User: My target is L-dopachrome isomerase from Desulfatibacillum, and my binder is a nanobody, numbered sequentially along its chain.

Target: MPLIKIETNQAISEPARQGVMEKASAFVANLFGKTEQYVMVTLEPGKDMMFGATTGPTAQVTIKKIGLDAEKCSEYAKAVCDFLQQELDVPPDRVFAAFEDVNPKQLGWNGKTFG

Starting nanobody: DVQLVESGGGLVQAGGSLRVSCAASGRTSSLLVAGWFRQAPGKEREFVAAIILIAGNTYYADSVKGRFTISRDSAKNTVYLQMNSLKPEDTAVYYCAAAPYVPTSELGQPSGYDYWGQGTQVTVSS

Predicted structure:
Amino acid sequence: MPLIKIETNQAISEPARQGVMEKASAFVANLFGKTEQYVMVTLEPGKDMMFGATTGPTAQVTIKKIGLDAEKCSEYAKAVCDFLQQELDVPPDRVFAAFEDVNPKQLGWNGKTFG
Amino acid sequence: DVQLVESGGGLVQAGGSLRVSCAASGRTSSLLVAGWFRQAPGKEREFVAAIILIAGNTYYADSVKGRFTISRDSAKNTVYLQMNSLKPEDTAVYYCAAAPYVPTSELGQPSGYDYWGQGTQVTVSS
Repeated sequence: MPLIKIETNQAISEPARQGVMEKASAFVANLFGKTEQYVMVTLEPGKDMMFGATTGPTAQVTIKKIGLDAEKCSEYAKAVCDFLQQELDVPPDRVFAAFEDVNPKQLGWNGKTFG
Repeated sequence: DVQLVESGGGLVQAGGSLRVSCAASGRTSSLLVAGWFRQAPGKEREFVAAIILIAGNTYYADSVKGRFTISRDSAKNTVYLQMNSLKPEDTAVYYCAAAPYVPTSELGQPSGYDYWGQGTQVTVSS
């Protein structure tokens, strides 16, 4: 059950947005060894963003997961950077990737929590 | 770009064991999935096994479960297929495949994979 939110100033045409979301879903499922059944993707292209006092291509990725392995976040961050460079043409040095371990008692689905 | 090179194929008697290897070079850090496919003469390329490189999850075709083991050595950028209890029907060219990511429904499909090796022959004599 991972959630991924991608915020970027890069433009993605309306017809291409679904394809990008499908790729992000497969990517994050593979990243954590999960099926896509409980993956949620939020894609926010064309945002007003500045990084390092400049407006060149940049992105912020937030990933929430129950049971996030903090010792692997270095590997996860590298994988996120590679994904964003390949799919959105965002250079790795202009990416923030934030990983949040979610308490199962505080994440709801289908009217219940996981905890 | 990514190059995959298989090695370790050969001739082995039925009931024997063999390990094939796939060495990856190039932009390998972006790869999340590696797998093995095989192709016997006159047949289509079929799925053998896959591994999710960060998470470690493994997947196998029914015909090889319990006999074959996929593993990896991340320090060497190498994926292995240990083949035990070999049968004549395991005779095929074995191909290494890899991708940055593969949709769950396509893990067993050749179309899910972006990079392919040239193959290594495994021959199991009766």

Where is the site?

Expert: It is mostly helical, spanning target residues between Lys23 and Phe32 and between Lys72 and Glu87, plus a loop carrying Gly33, Thr35 and Glu36. All structures and effects on binding here are computed, not measured. Each variant is compared with the reference, the best design so far.

User: Thr104 in CDR3 touches target Thr35 and makes a backbone hydrogen bond to target Glu36. Would ordering Thr104→Lys give me a better binder?

Expert: No, a worse one is predicted. Lysine only grazes Thr35 and loses the Glu36 bond, probably loosening the hold on this loop.

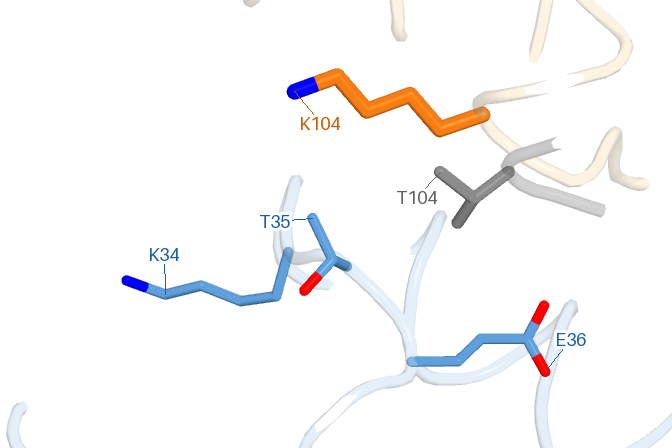
Thr104→Lys beside target Lys34, Thr35 and Glu36, with the old side chain gray, the new one orange and target residues blue. Here and below, any dashes link polar atoms that lie close in one sampled model; the description keeps to bonds found in a majority of the models.

User: Neighboring Pro103 rests on target Ala26. Is the Pro103→Val version better than the reference?

Expert: No, it is modelled as a poorer binder. Valine hardly reaches Ala26, and binder Thr104 slips off target Thr35. Proline's rigidity may help shape CDR3.

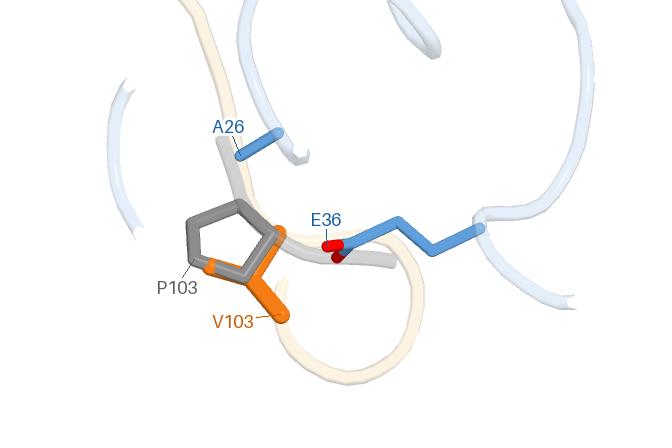
Pro103→Val with target Ala26 and Glu36.

User: Ser29 in CDR1 only brushes target Lys78 and Asp82. Up, down or flat: binding after Ser29→Phe?

Expert: Up, in the prediction, so this becomes the reference. Phenylalanine lies against Asp82, while binder Ser30 gains two hydrogen bonds to that aspartate and contact with target Ala79. The ring seems to settle CDR1 against the helix.

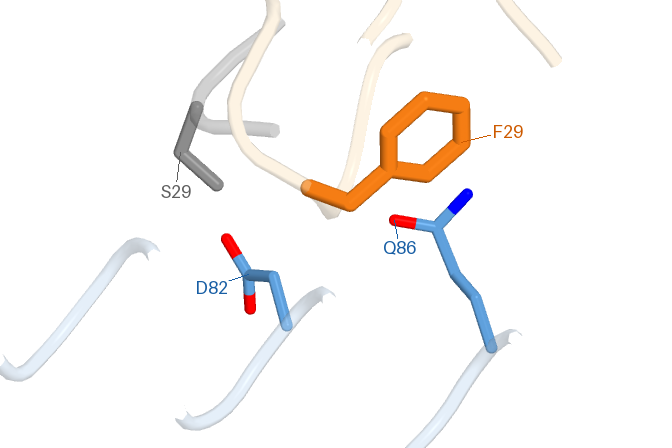
Ser29→Phe with target Asp82 and Gln86, the old binder laid onto the new pose.

User: Ala55 in CDR2 sits against target Phe32. Should Ala55→Phe be avoided?

Expert: Yes, predicted binding drops sharply. The nanobody can no longer be placed reliably, perhaps because a ring cannot fit where the methyl group sits.

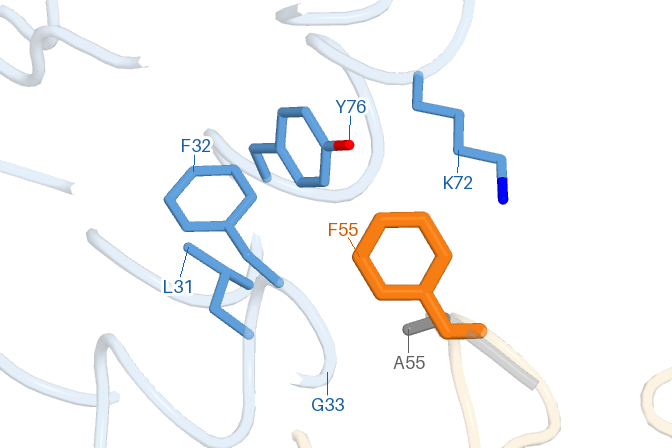
Ala55→Phe with target Phe32, Lys72 and Tyr76.

User: Binder Ser30 bonds to target Asp82, while Ala55 and Pro103 touch target Phe32 and Ala26. Is Ser30→Thr/Ala55→Ile/Pro103→Val better, worse or the same?

Expert: Far worse, as computed, with no dependable bound structure. Valine at 103 is already unfavorable alone and isoleucine may crowd position 55, but the blame cannot be apportioned.

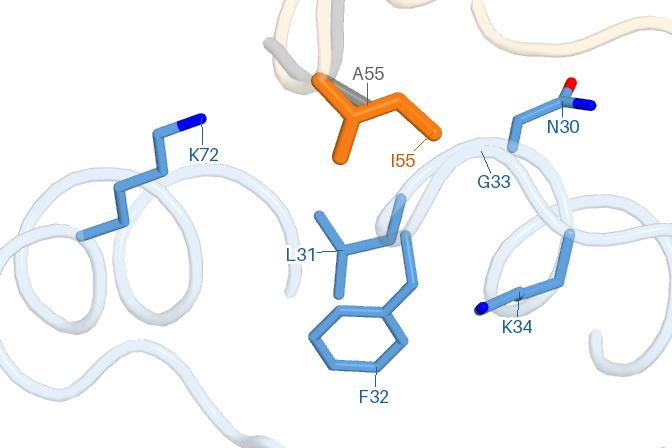
Ala55→Ile near target Phe32 and Gly33, the variant laid onto the earlier pose.

User: Would Ser30→Gly/Tyr59→Lys/Val102→Leu give me a better binder? Ser30 holds target Ala79 and Asp82, Tyr59 skims target Gly33, and Val102 makes a backbone hydrogen bond to target Asn30.

Expert: No, a much worse one is expected. Both positions 30 and 102 keep their backbone bonds, but glycine gives up serine's other contacts and lysine finds no lasting partner. Binder Leu32 also leaves target Leu31, and binder Ile54 loses its bond to target Lys72. These losses may add up.

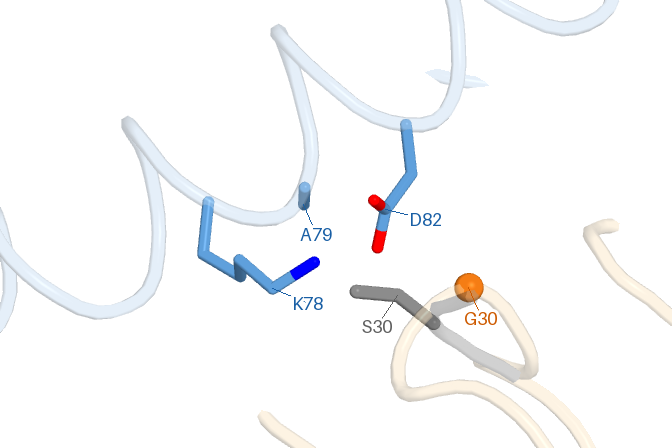
Ser30→Gly with target Lys78, Ala79 and Asp82.

User: In CDR3, Pro100 scarcely meets target Gln86, while Val102 and Thr104 make backbone bonds to target Asn30 and Glu36. Does Pro100→Phe/Val102→Thr/Thr104→Glu beat the reference?

Expert: Yes, it is the better predicted binder, and all three swaps carry forward. Phe100 nestles against target Phe27, Asp82 and Phe83, Thr102 keeps the Asn30 bond, and Glu104 touches target Thr35. Aromatic packing between the helices is a plausible cause, though no swap is isolated here.

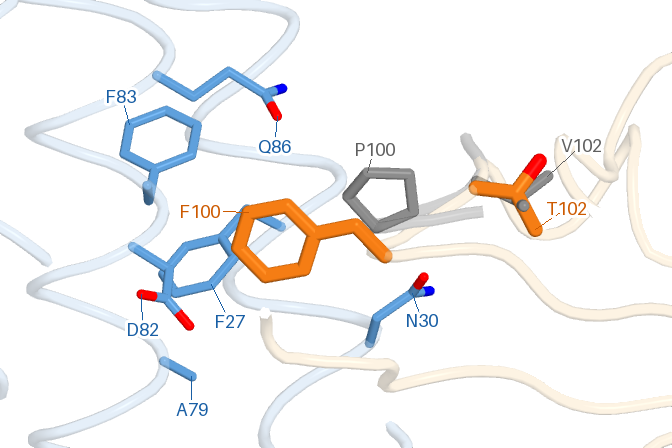
Pro100→Phe/Val102→Thr with target Phe27, Asn30, Asp82 and Phe83.

User: Binder Ser30 still touches target Ala79 and bonds twice to target Asp82. Up, down or flat after Ser30→Asp?

Expert: Predicted binding goes far down. The new aspartate meets Asp82 without those hydrogen bonds, and binder Phe29 shifts from Asp82 to target Lys78. Repulsion between the two negative charges is the likely reason.

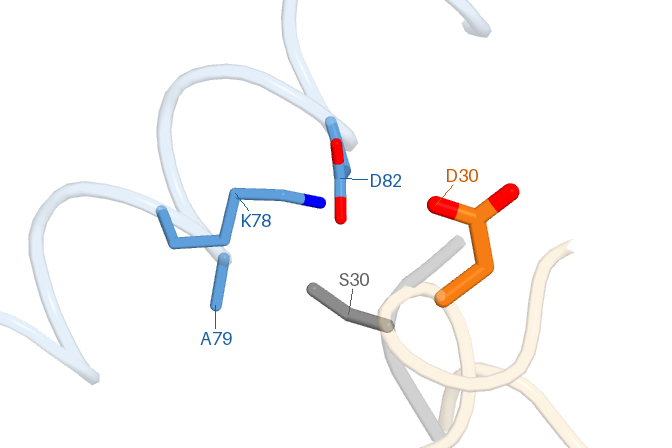
Ser30→Asp with target Lys78, Ala79 and Asp82.

User: Tyr101 in CDR3 contacts target Lys23, Ala26, Phe27, Asn30 and Phe83, and hydrogen-bonds to target Glu87. Should I avoid Tyr101→Phe?

Expert: Not necessarily; it is modelled as neutral, and the reference keeps tyrosine. Phenylalanine retains the packing without the Glu87 bond, suggesting that the ring matters more than the hydroxyl.

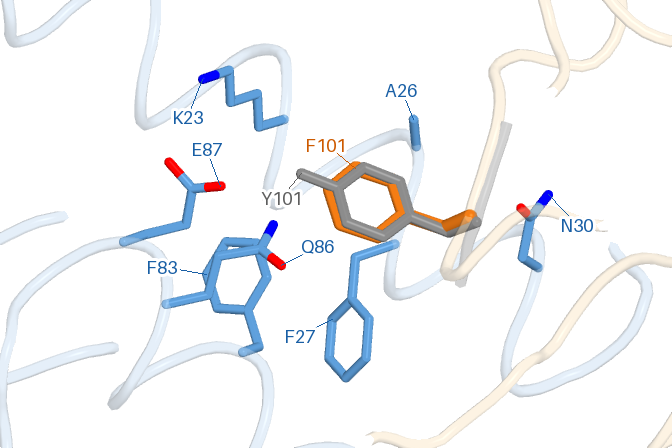
Tyr101→Phe with target Phe27, Phe83 and Glu87.

User: At that same tyrosine, is Tyr101→Arg better, worse or the same?

Expert: Much worse, by prediction. Arginine forms a salt bridge with target Glu87 and bonds to the backbone of target Lys23, but sits near that lysine's positive charge and loses target Phe83. A salt bridge apparently cannot replace a ring in this largely hydrophobic patch.

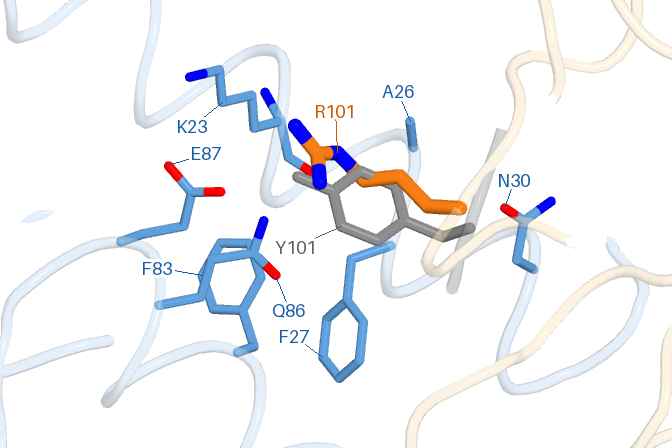
Tyr101→Arg with target Lys23, Phe83 and Glu87.

User: Asn57 in CDR2 touches target Gly33 and hydrogen-bonds to its backbone. Would Asn57→Tyr improve my binder?

Expert: No, weaker binding is predicted. Tyrosine keeps the contact but not the bond, which probably needs the short reach of asparagine's amide.

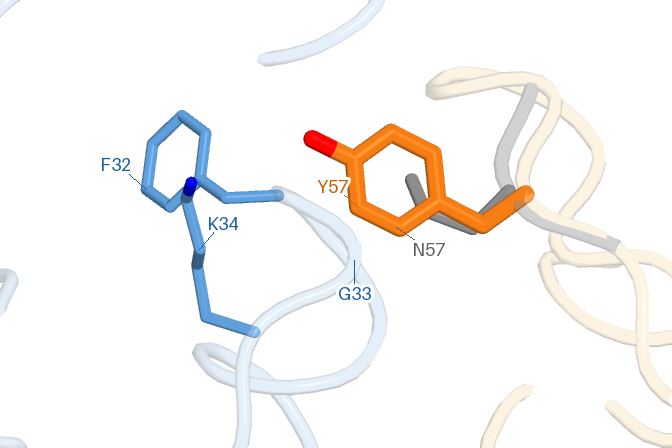
Asn57→Tyr with target Phe32, Gly33 and Lys34.

User: Binder Ala55 leans on target Phe32. Is the Ala55→Gly version better than the reference?

Expert: No, it is computed to be far poorer. Glycine merely grazes target Gly33, and binder Ile54 loses its hold on target Lys72, Glu75 and Tyr76. Alanine may be just large enough to fill the space, while keeping the loop stiffer than glycine does.

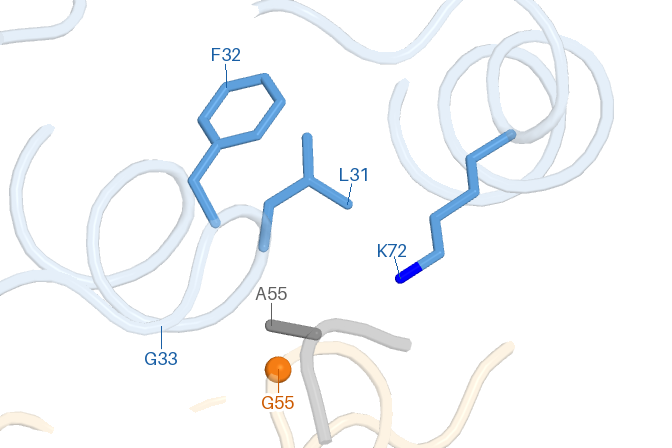
Ala55→Gly with target Phe32, Gly33 and Lys72.

User: Binder Ser30 bonds to target Asp82, Leu32 covers target Phe27, Asn30 and Leu31, and Phe100 meets target Phe27, Asp82 and Phe83. Up, down or flat after Ser30→Asp/Leu32→Ile/Phe100→Val?

Expert: Steeply down in the prediction, with no trustworthy placement. Aspartate at 30 is very unfavorable alone, so this says little about the other two swaps.

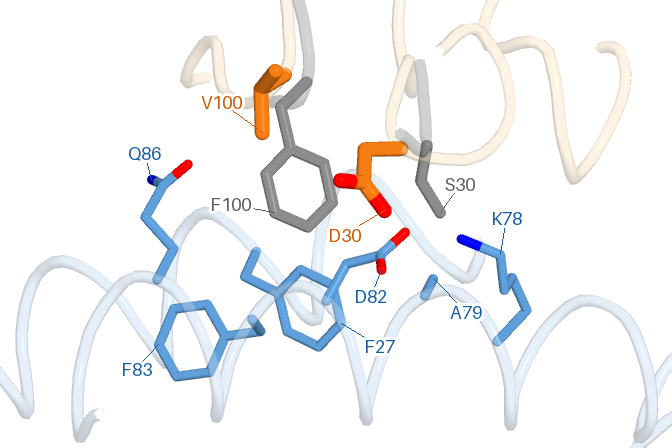
Ser30→Asp/Phe100→Val near target Phe27, Asp82 and Phe83, the variant laid onto the earlier pose.

User: Arg27 in CDR1 has no consistent contact with the target. Should Arg27→Lys be avoided?

Expert: Not necessarily; expected binding is about the same, and the reference stands. Lysine finds no partner either, as suits a position outside the interface. Binder Arg72 comes near target Lys72 at no evident cost.

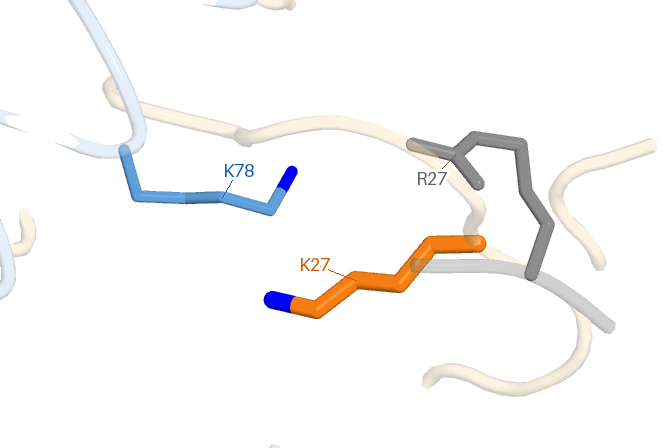
Arg27→Lys with target Lys78.

User: Binder Phe29 rests on target Asp82, and Phe100 and Tyr101 share target Phe27 and Phe83. Is Phe29→Gln/Phe100→Leu/Tyr101→Trp better, worse or the same?

Expert: Far worse, as modelled. Gln29 and Leu100 hardly reach the target, while Trp101 keeps most of the packing but loses target Lys23 and the hydrogen bond to target Glu87. Removing two rings may be the main cost, but tryptophan could contribute.

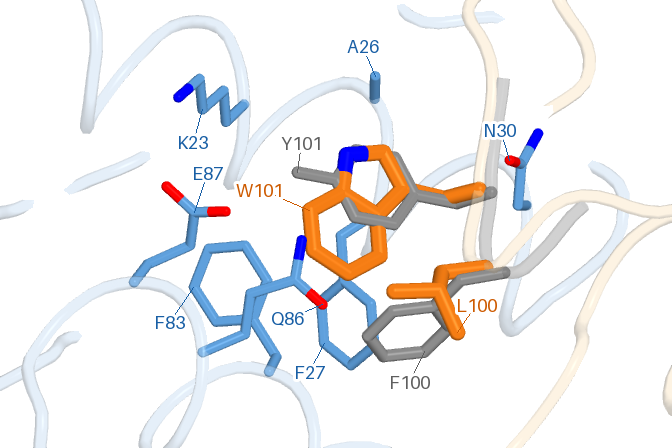
Phe100→Leu/Tyr101→Trp with target Phe27, Phe83, Gln86 and Glu87.

User: Binder Phe29, Ser30 and Phe100 all contact target Asp82. Would ordering Phe29→Leu/Ser30→Arg/Phe100→Trp get me a better binder?

Expert: No, a far worse one is predicted. Leu29 makes only glancing contact, Arg30 lacks the Asp82 bonds and approaches the positive target Lys78, and Trp100 reaches target Gln86 but loses target Phe27. Any of these could hurt.

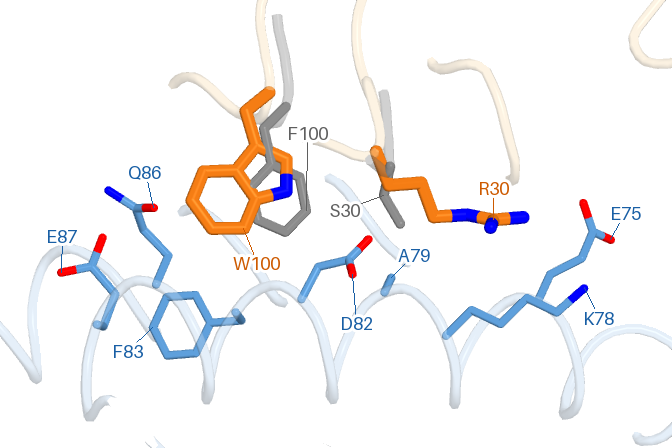
Ser30→Arg/Phe100→Trp with target Lys78, Asp82, Phe83 and Gln86.

User: Ile52 in CDR2 touches target Asn30. Is the Ile52→Phe version better than the reference?

Expert: Yes, it is predicted to bind better and becomes the reference. The ring spans target Asn30 and Gly33, where the absence of a side chain may let it lie close. That seems to outweigh a lost backbone bond from binder Thr28 to target Lys78, and binder Arg72 nearing the like-charged target Lys72.

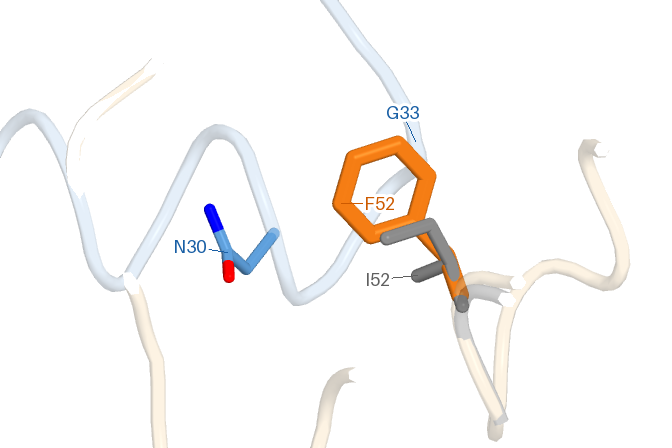
Ile52→Phe with target Asn30 and Gly33.

User: Which design is best overall?

Expert: The one carrying Ser29→Phe/Ile52→Phe/Pro100→Phe/Val102→Thr/Thr104→Glu. Its predicted binding is far better than the start's, with a confidently modelled interface.

Final nanobody: DVQLVESGGGLVQAGGSLRVSCAASGRTFSLLVAGWFRQAPGKEREFVAAIFLIAGNTYYADSVKGRFTISRDSAKNTVYLQMNSLKPEDTAVYYCAAAFYTPESELGQPSGYDYWGQGTQVTVSS

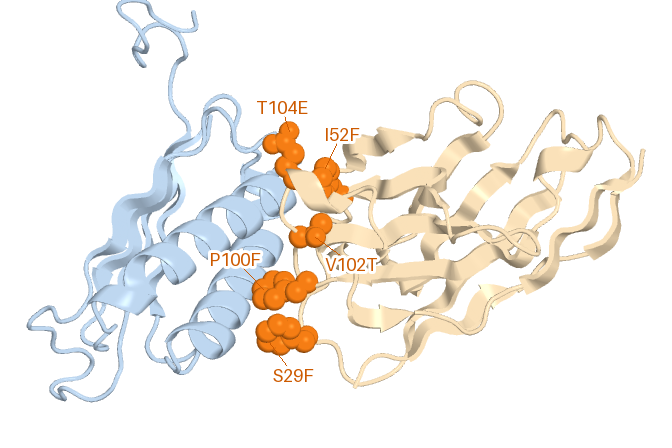
The final complex, with the target pale blue, the binder pale orange and side chains that differ from the start as orange spheres.

User: What does this target want from a binder?

Expert: The predictions favor aromatic rings over target Phe27 and Phe83: tyrosine or phenylalanine at binder position 101 and probably phenylalanine at 100, though that is never tested alone. Binder Leu32 adjoins this patch. They also favor phenylalanine at 29 and 52, beside target Asp82 and Gly33.

Elsewhere they prefer compact binder residues: Ser30 bonding to target Asp82, Asn57 bonding to target Gly33, Pro103 on target Ala26, and Ala55 on target Phe32, where it appears to support Ile54's contacts.

They argue against aspartate at 30, arginine at 101, lysine at 104, tyrosine at 57, valine at 103, and either a bulky ring or glycine at 55.